Q: The target is an Fe2OG dioxygenase domain-containing protein from Nostoc sphaeroides: MELGFVKKRIEKFVDIKFNSVLANLYRDGSDSNGWHSDNEKELGENPIIASLSLGASRKFKLRNNRNGENIDLILENGSLLIMAGSTQTYWKHTVPKTRQNVSPRINLTYRVVNNLNP

The starting nanobody, numbered sequentially along its chain, is: EVQLVESGGGLVQAGGSLGLSCSASGLLLFPFLYGWYRQAPGKQREFVARILDNSYPKYADTVKGRFTISRDNAKNTVYLQMNSLKPEDTAVYYCSSALIINREYWGQGTLVTVSS

Predicted starting complex, target first:
């Protein structure tokens, strides 16, 4: 898989140049990602985040911080989730554990990190 | 429950202008991707425009320079301003919203008829 080619295809679709990618490996159903927002200060307000799923399908849940409303998604191989606007301010997301026997999944999270002065 | 309701369609002469709106309800997550699609009789639905949170609008080549997409997050409403209309723009126009590309919520559509 050629990550540079995939990145350029996503950038053309959303008309944004990303400068960061985070890879997460979910080896089986016991690997998970707890409820969180991608709201680090370096991302700024209203970040645009492109999340590409590769491999096994996994549930992905969003929950509204104010009213508890839930949005449940299944992120299948090759799906491209785009989170933008005030999502990281008002929503948390998670990839819950599952008892089902699932194959590995890789998620590539493309972001723009502002003020690249760590 | 996501509900998208389009309005503003109607009959307009070629060269004229028409503004469409789409109200989103039931979705408190501001949809990152609002889109407009259209379907002429006997044809497949085709892409017209999309917008991410009032940034990064993208248009089909056939409408660039004539159509403008915008959104008002306070009203949960997305707009399509259509100028310099042509008979080829005659179609049912559908509003869409998506979190995952190609898995959209859809409205019922509003008819736009452009006469010569």
């Amino acid at each position: 898989m050629e990550l540079g080619f995939v990145k350029k295809r996503i950038e053309k679709f959303v008309d944004i140049k990303f400068n960061s990618v985070l890879a997460n490996l979910y080896r089986d159903g016991s690997d998970s990602n707890g409820w969180h927002s991608d709201n680090e200060k370096e991302l700024g307000e209203n970040p645009i985040i492109a999340s590409l799923s590769l491999g096994a399908s996994r549930k992905f849940k969003l929950r509204n911080n104010r009213n508890g409303e839930n949005i449940d998604l299944i992120l299948e191989n090759g799906s491209l989730l785009i989170m933008a606007g005030s999502t990281q301010t008002y929503w948390k997301h998670t990839v819950p554990k599952t008892r089902q026997n699932v194959s590995p999944r890789i998620n590539l999270t493309y972001r723009v990190v502002n003020n690249l002065n760590p | 429950e996501v509900q998208l309701v389009e309005s503003g369609g109607g009959l307009v002469q070629a060269g004229g202008s028409l503004g469409l709106s789409c109200s989103a309800s039931g979705l408190l997550l501001f949809p990152f991707l609002y889109g407009w699609y259209r379907q002429a009789p006997g044809k497949q639905r085709e892409f017209v425009a999309r917008i991410l949170d009032n940034s990064y609008p993208k248009y089909a080549d056939t409408v660039k320079g004539r159509f403008t997409i915008s959104r008002d997050n306070a009203k949960n409403t997305v707009y399509l301003q259509m100028n310099s209309l042509k008979p080829e723009d005659t179609a049912v126009y559908y509003c869409s919203s998506a979190l995952i590309i190609n898995r959209e919520y859809w409205g019922q559509g509003t008819l736009v008829t452009v006469s010569s």

A: Every structure and binding effect here is a computed prediction, and none of these binders has been made or tested.

Q: What do Phe32→Val, Leu99→Pro and Ile101→Val do to the nanobody?

A: The design ranks worse than the start. In the starting model, CDR1's Phe32 rests on target Ile82 and Ala84, while Leu99 and Ile101 in CDR3 form backbone hydrogen bonds with target Ile82 and Leu80. The variant has no reliable pose, but proline lacks an amide hydrogen and could disturb that pairing.

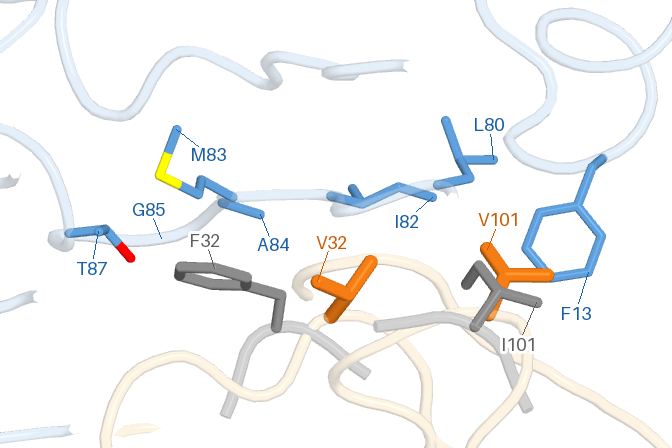
Ile101→Val and Phe32→Val near target Phe13, Leu80 and Ile82, with old side chains gray, new ones orange and target residues blue. Throughout, dashed lines are the polar contacts of just the one model drawn; a bond that most other predictions lack is treated as absent in the text.

Q: How about Arg50→Met, Asp53→Ser and Ile100→Tyr?

A: Predicted binding is weaker, and the binder's placement is uncertain. In CDR2, Arg50 and Asp53 normally hydrogen-bond to the target backbone at Phe13 and Gly85, and methionine's side chain cannot make arginine's bond. Tyrosine may also be too bulky where Ile100 meets target Leu73, Leu75 and Leu81.

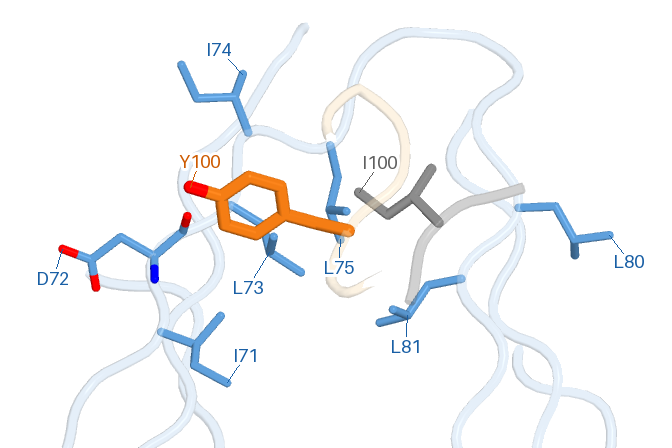
Ile100→Tyr, laid onto the earlier pose, near target Leu73, Leu75 and Leu81.

Q: And Leu29→Phe, Tyr56→Leu and Ile100→Val?

A: This design scores below the start. Leu29 lies against target Ile71, Thr87 and Trp91, whereas Tyr56 has no consistent partner. Valine offers the three target leucines less surface than Ile100, though no dependable pose shows whether that matters.

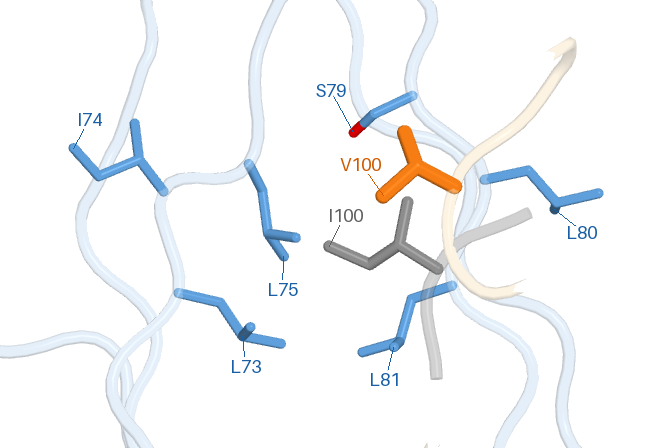
Ile100→Val beside target Leu73, Leu75 and Leu81.

Q: What comes of Phe32→Tyr, Asp53→Thr and Leu99→Phe?

A: They are predicted to diminish binding. They add a hydroxyl near target Ile82, remove the charge beside target Gly85 and put a ring where Leu99 touches target Leu73. The model settles on no clear arrangement, leaving the cause open.

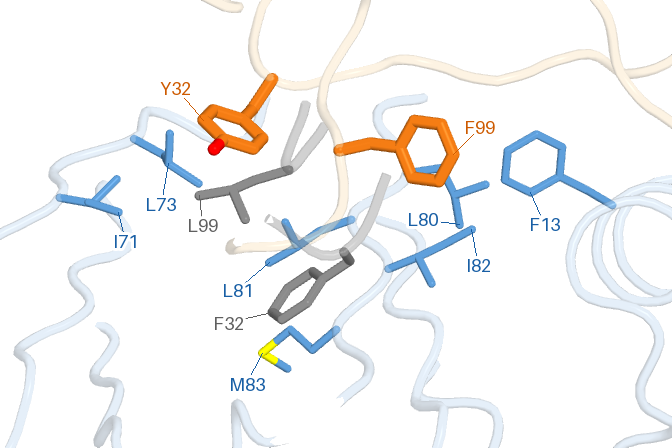
Leu99→Phe and Phe32→Tyr near target Leu73 and Ile82.

Q: Suppose the edits are Leu28→Tyr, Ile101→His and Arg103→Trp?

A: The result is expected to be a weaker binder. The originals respectively touch target Glu69, nestle among target Phe13, Leu80 and Ile82, and hydrogen-bond to the target's Ile74 backbone. Polar histidine may suit that greasy middle site poorly, but the new contacts cannot be trusted.

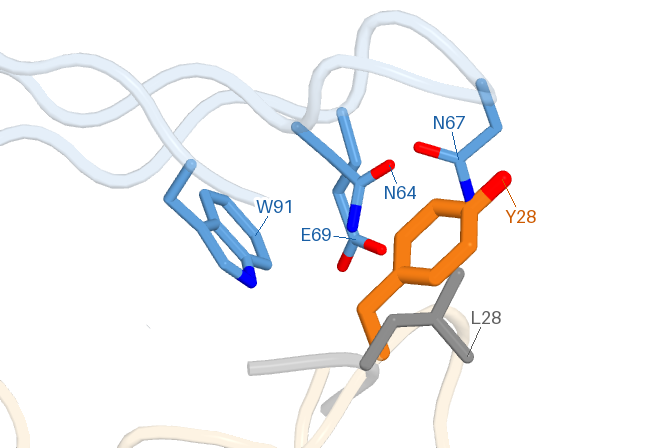
Leu28→Tyr, laid onto the earlier pose, near target Glu69 and Trp91.

Q: Where do Gly26→Pro, Phe32→Leu and Arg103→Asn land?

A: The design ranks worse, with no well-defined pose. Gly26 only grazes target Glu69, so proline would mainly stiffen CDR1. Leucine removes the ring beside target Ile82, and asparagine may be too short to reach target Ile74.

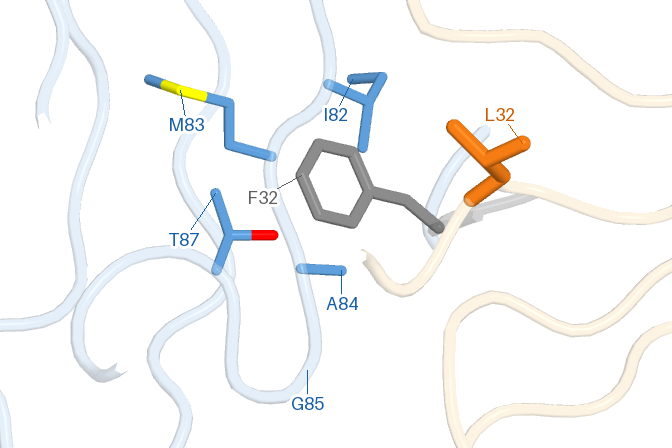
Phe32→Leu near target Ile82 and Ala84.

Q: What about Gly26→Asn, Arg50→Met and Leu99→Tyr?

A: Predicted binding is weaker than at the start. Asparagine adds a side chain near target Glu69, methionine forfeits the bond to target Phe13, and tyrosine brings polar bulk toward target Leu73. How the variant docks is unresolved.

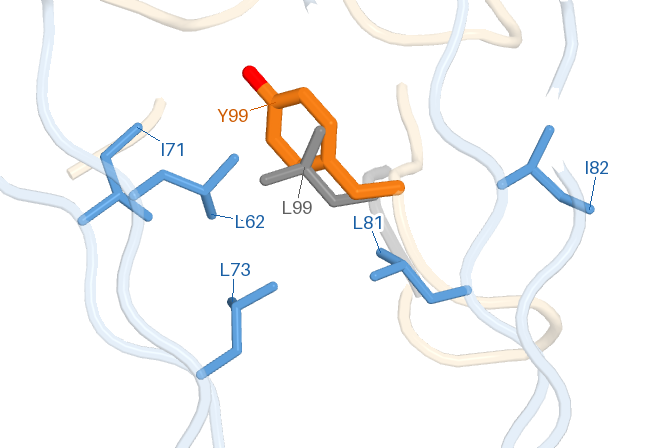
Leu99→Tyr near target Ile71, Leu73 and Leu81.

Q: How do Leu29→Arg, Ile101→Val and Arg103→Met fare?

A: They score below the start. Arginine puts a charge where Leu29 meets target Ile71 and Trp91, valine trims the side chain facing target Phe13, and methionine gives up the bond to target Ile74. Without a credible pose, these effects cannot be separated.

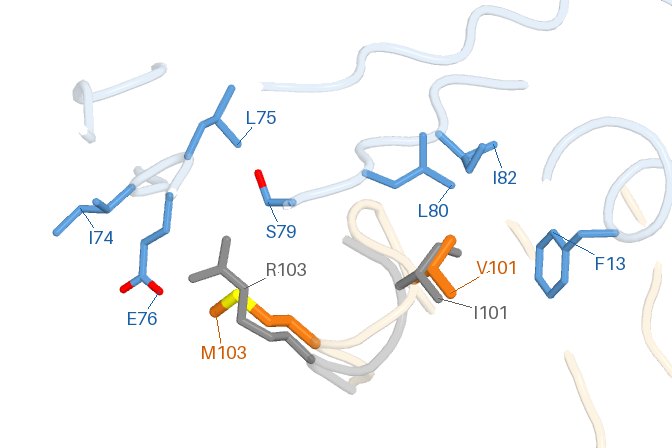
Ile101→Val and Arg103→Met near target Phe13, Ile74 and Leu80.

Q: And Leu28→Ile, Leu52→Gly and Tyr56→Phe?

A: The design is expected to be a weaker binder, and its position is unclear. Isoleucine keeps a nonpolar group by target Glu69, and position 56 has no stable contact to lose. Glycine deletes the side chain covering target Val14, a plausible cost.

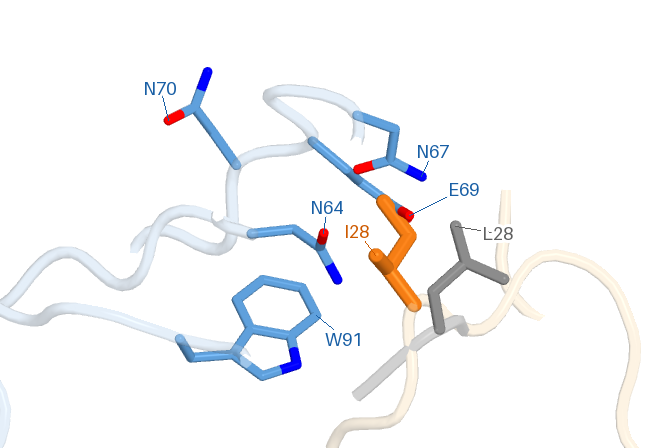
Leu28→Ile, laid onto the earlier pose, near target Glu69 and Trp91.

Q: What happens with Leu28→Thr, Phe32→Tyr and Leu52→Ile?

A: This design ranks far better and becomes the running best. Where Leu28 touches only target Glu69, Thr28 also reaches Ile71 and Trp91. Tyr32 leaves target Ile82 and Ala84 and just brushes Ile71, while Ile52 stays on target Val14.

The binder's Leu29 gains a backbone hydrogen bond with target Glu69 and its Phe30 meets target Thr87, although Ile100 loses target Leu81. CDR1 seems to settle differently, but no single edit can take the credit.

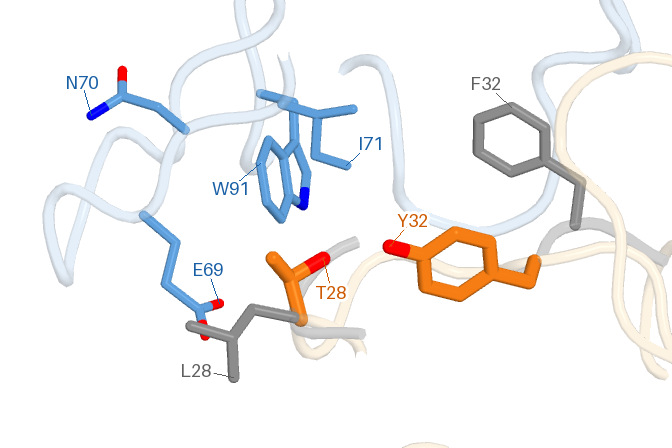
Leu28→Thr and Phe32→Tyr near target Glu69, Ile71 and Trp91, with the old binder laid onto the new pose.

Q: On that running best, what do Tyr56→His, Lys58→Val and Ile101→Val do?

A: They are predicted to boost binding, and all three carry forward. Tyr56 by now lies on target Ile16 and Ile48; histidine keeps Ile16 and adds a hydrogen bond to the target's Asp15 backbone. Val58 trades lysine's bond to the target's Lys12 backbone for contact with Asp15. Val101 lets go of target Ile82 but retains Phe13 and Leu80, backbone bond included. The closer fit around Asp15 may explain the gain.

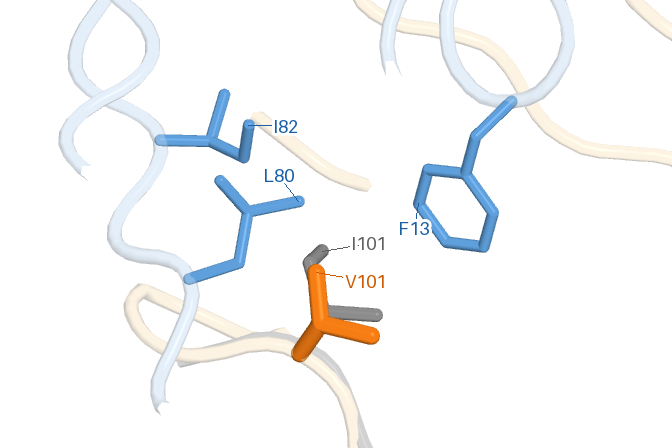
Ile101→Val beside target Phe13, Leu80 and Ile82.

Q: What follows from Asp53→Thr, Val101→Ile and Asn102→Asp?

A: The design scores below the running best. Asp53 only skims target Ile48, whereas threonine sits against target Ala84 and Gly85. Ile101 regains target Ile82 as the binder's Ile52 loses it, and position 102 has no lasting partner either way. The contacts, mostly gains, do not explain the decline.

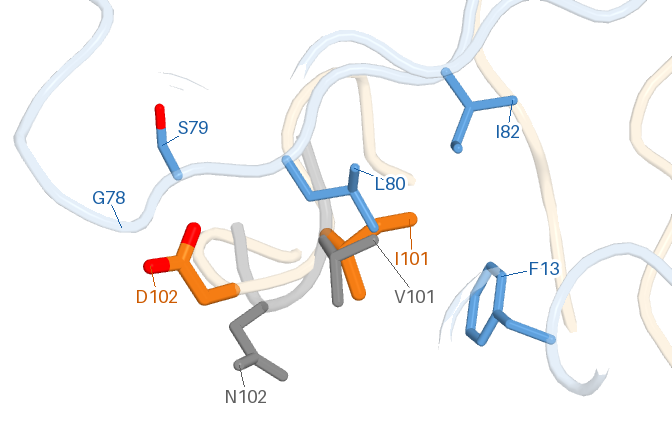
Val101→Ile and Asn102→Asp near target Phe13, Leu80 and Ile82.

Q: How about Leu33→Ile, Arg50→Leu and Arg103→Trp?

A: Predicted binding is far weaker, with no convincing pose. In the running best, Leu33 and Arg50 both press on target Phe13, and the two arginines bond to the target backbone at Phe13 and Ile74. Losing both long hydrogen-bond donors may be especially costly.

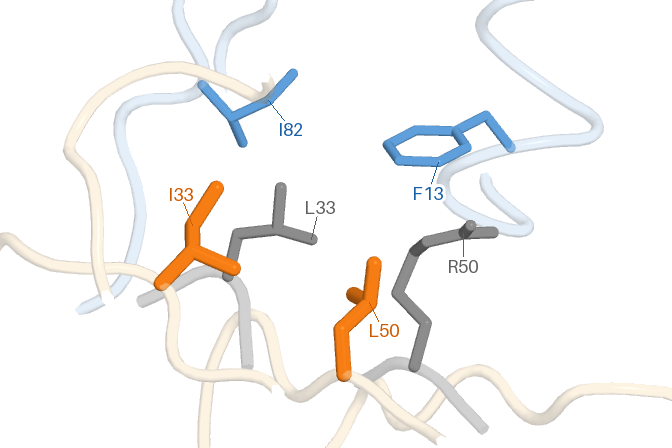
Arg50→Leu and Leu33→Ile near target Phe13 and Ile82.

Q: And Leu27→Ser, Leu29→Val and Leu33→Pro?

A: That design ranks worse. Ser27 gains a hydrogen bond to target Glu69, where leucine has no regular contact. However, Val29 loses leucine's hold on target Trp91, and Pro33 touches target Ile82 instead of Phe13. Less cover on those aromatic residues may outweigh the new bond.

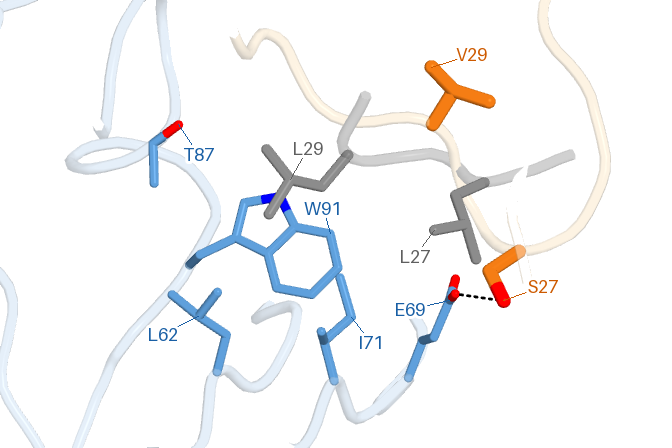
Leu29→Val and Leu27→Ser near target Glu69 and Trp91.

Q: What is the effect of Thr28→Leu, Leu99→Phe and Arg103→Phe?

A: They are predicted to diminish binding. In the running best, Thr28 hydrogen-bonds to target Glu69; leucine can only rest against Glu69 and Trp91. Phe103 drops the bond to target Ile74 and hardly reaches Glu76. Phe99 keeps leucine's contacts with target Ile71, Leu73 and Ile82, so the lost hydrogen bonds are the likelier cause.

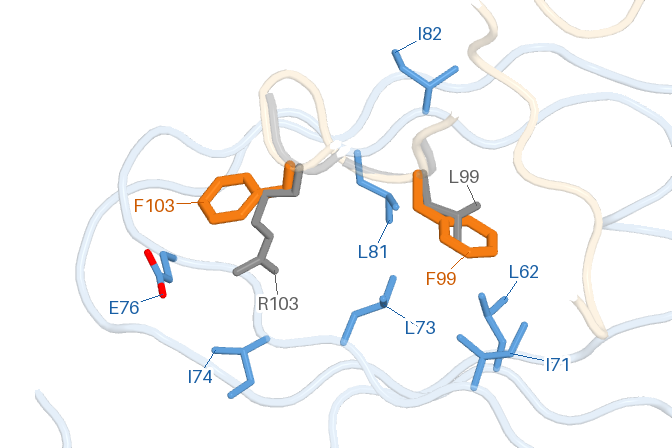
Leu99→Phe and Arg103→Phe near target Leu73, Ile74 and Glu76.

Q: What about Leu27→Lys, Arg50→Asn and Ile100→Leu?

A: The design is expected to be a much weaker binder. Lys27 picks up target Glu69 and a hydrogen bond to the target's Asn70 backbone, and Leu100 meets the same target leucines as isoleucine. Short Asn50, though, scarcely reaches target Phe13, losing both the hydrogen bond and the packing. That makes it the leading suspect.

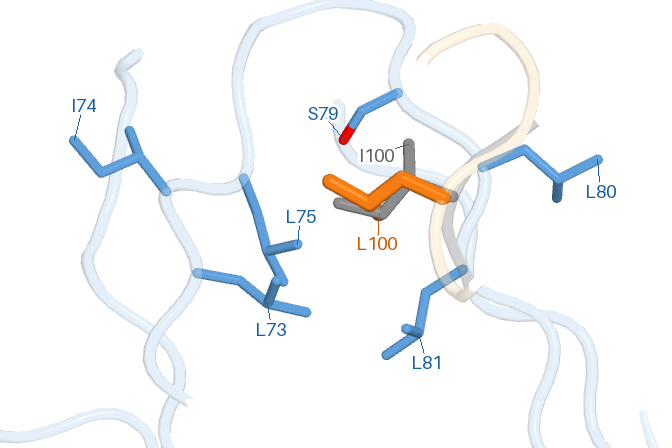
Ile100→Leu beside target Leu73, Leu75 and Leu81.

Q: How do Tyr32→Trp, Leu33→Thr and Ile52→Pro compare?

A: They score far below the running best, and no trustworthy pose emerges. Tyr32 has no persistent partner, but Leu33 covers target Phe13, and Ile52 spans target Val14, Ile48 and Ile82. Threonine and proline offer less nonpolar reach, and proline may distort CDR2.

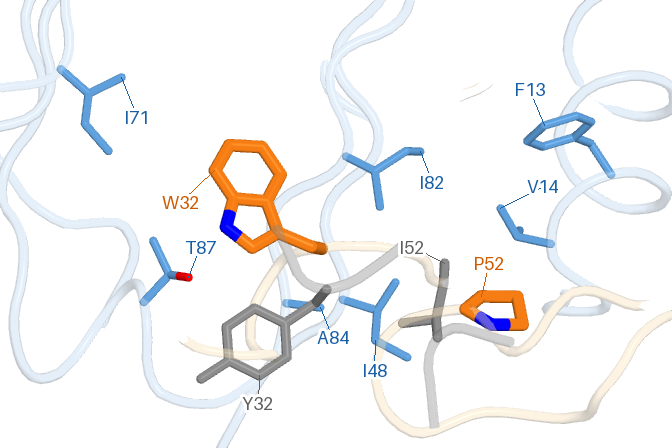
Ile52→Pro and Tyr32→Trp, laid onto the earlier pose, near target Val14, Ile48 and Ile82.

Q: And Thr28→Asp, Leu29→Phe and Leu99→Phe?

A: Predicted binding is weaker. Asp28 bonds to target Trp91 instead of Glu69, whose like charge may repel it. Phe29 loses leucine's contact with target Trp91, while Phe99 again keeps leucine's partners. This points tentatively to CDR1.

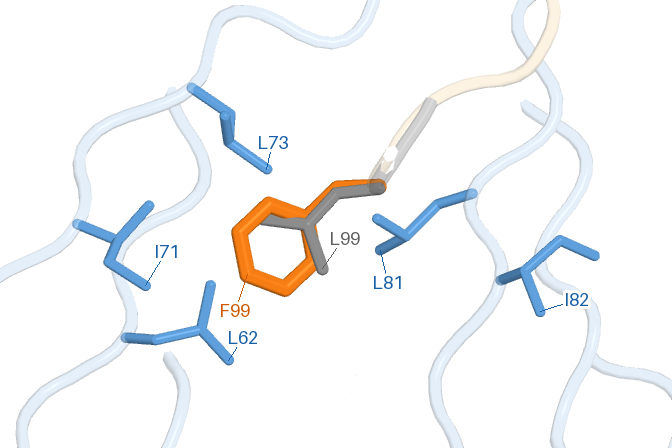
Leu99→Phe near target Ile71, Leu73 and Ile82.

Q: What do Phe30→Glu, Pro31→Leu and Asn102→Asp do?

A: The design ranks better and becomes the running best. None of the replaced residues has a firm contact in the previous model. Glu30 now forms a salt bridge with target Arg66 and a hydrogen bond to Trp91, and Leu31 lies on target Thr87 and Trp91. Asp102 remains unengaged, so the CDR1 pair probably drives the gain. The binder's Thr28 also gains target Trp91, and Leu33 takes over target Ile82 from Ile52.

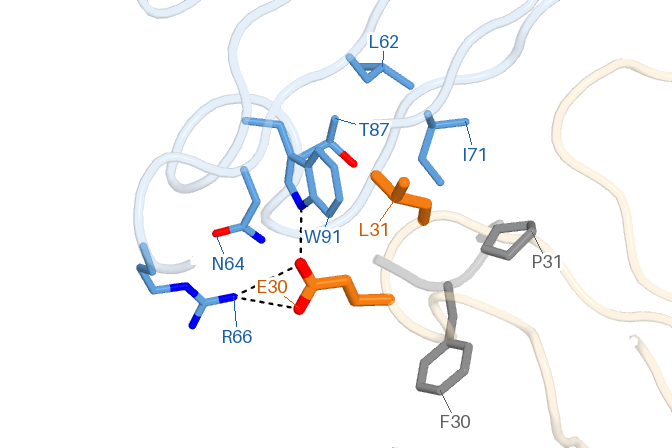
Phe30→Glu and Pro31→Leu near target Arg66, Thr87 and Trp91.

Q: Which design is best overall?

A: That last one, which ranks far better than the start and has a confidently modelled interface. It carries Leu28→Thr, Phe30→Glu, Pro31→Leu, Phe32→Tyr, Leu52→Ile, Tyr56→His, Lys58→Val, Ile101→Val and Asn102→Asp: EVQLVESGGGLVQAGGSLGLSCSASGLTLELYLYGWYRQAPGKQREFVARIIDNSHPVYADTVKGRFTISRDNAKNTVYLQMNSLKPEDTAVYYCSSALIVDREYWGQGTLVTVSS

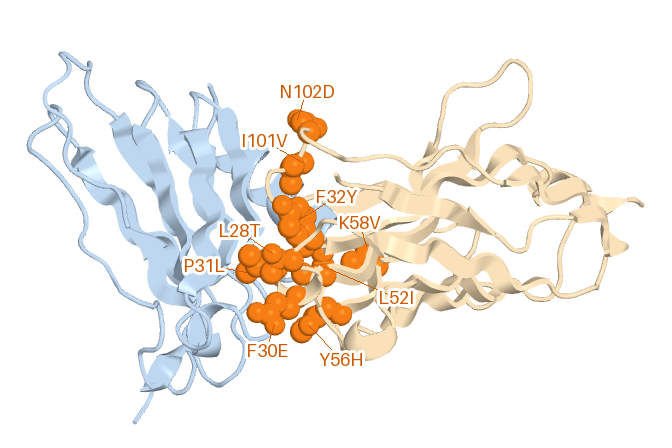
The final complex, with the target pale blue, the binder pale orange and side chains that differ from the start as orange spheres.

Q: What does this target want from a binder?

A: The predictions favor aliphatic side chains at CDR3 positions 99 to 101, covering target Leu73, Leu75, Leu80, Leu81 and Phe13, with backbone bonds to Leu80 and Ile82. They favor long donors at 50 and 103, where arginines bond to the target backbone at Phe13 and Ile74, and Arg103 also pairs with target Glu76.

In CDR1, they favor a small hydroxyl at 28 for target Glu69, an acid at 30 for target Arg66, and leucines at 31 and 33 for target Trp91 and Ile82. In CDR2, Ile52, His56 and Val58 cover target Val14, Asp15, Ile16 and Ile48.

The predictions argue against replacing either arginine, putting rings at 99 or 100, shortening 33, placing glycine or proline at 52, or setting an acid at 28. Because every edit comes with others, these preferences remain inferences about individual positions.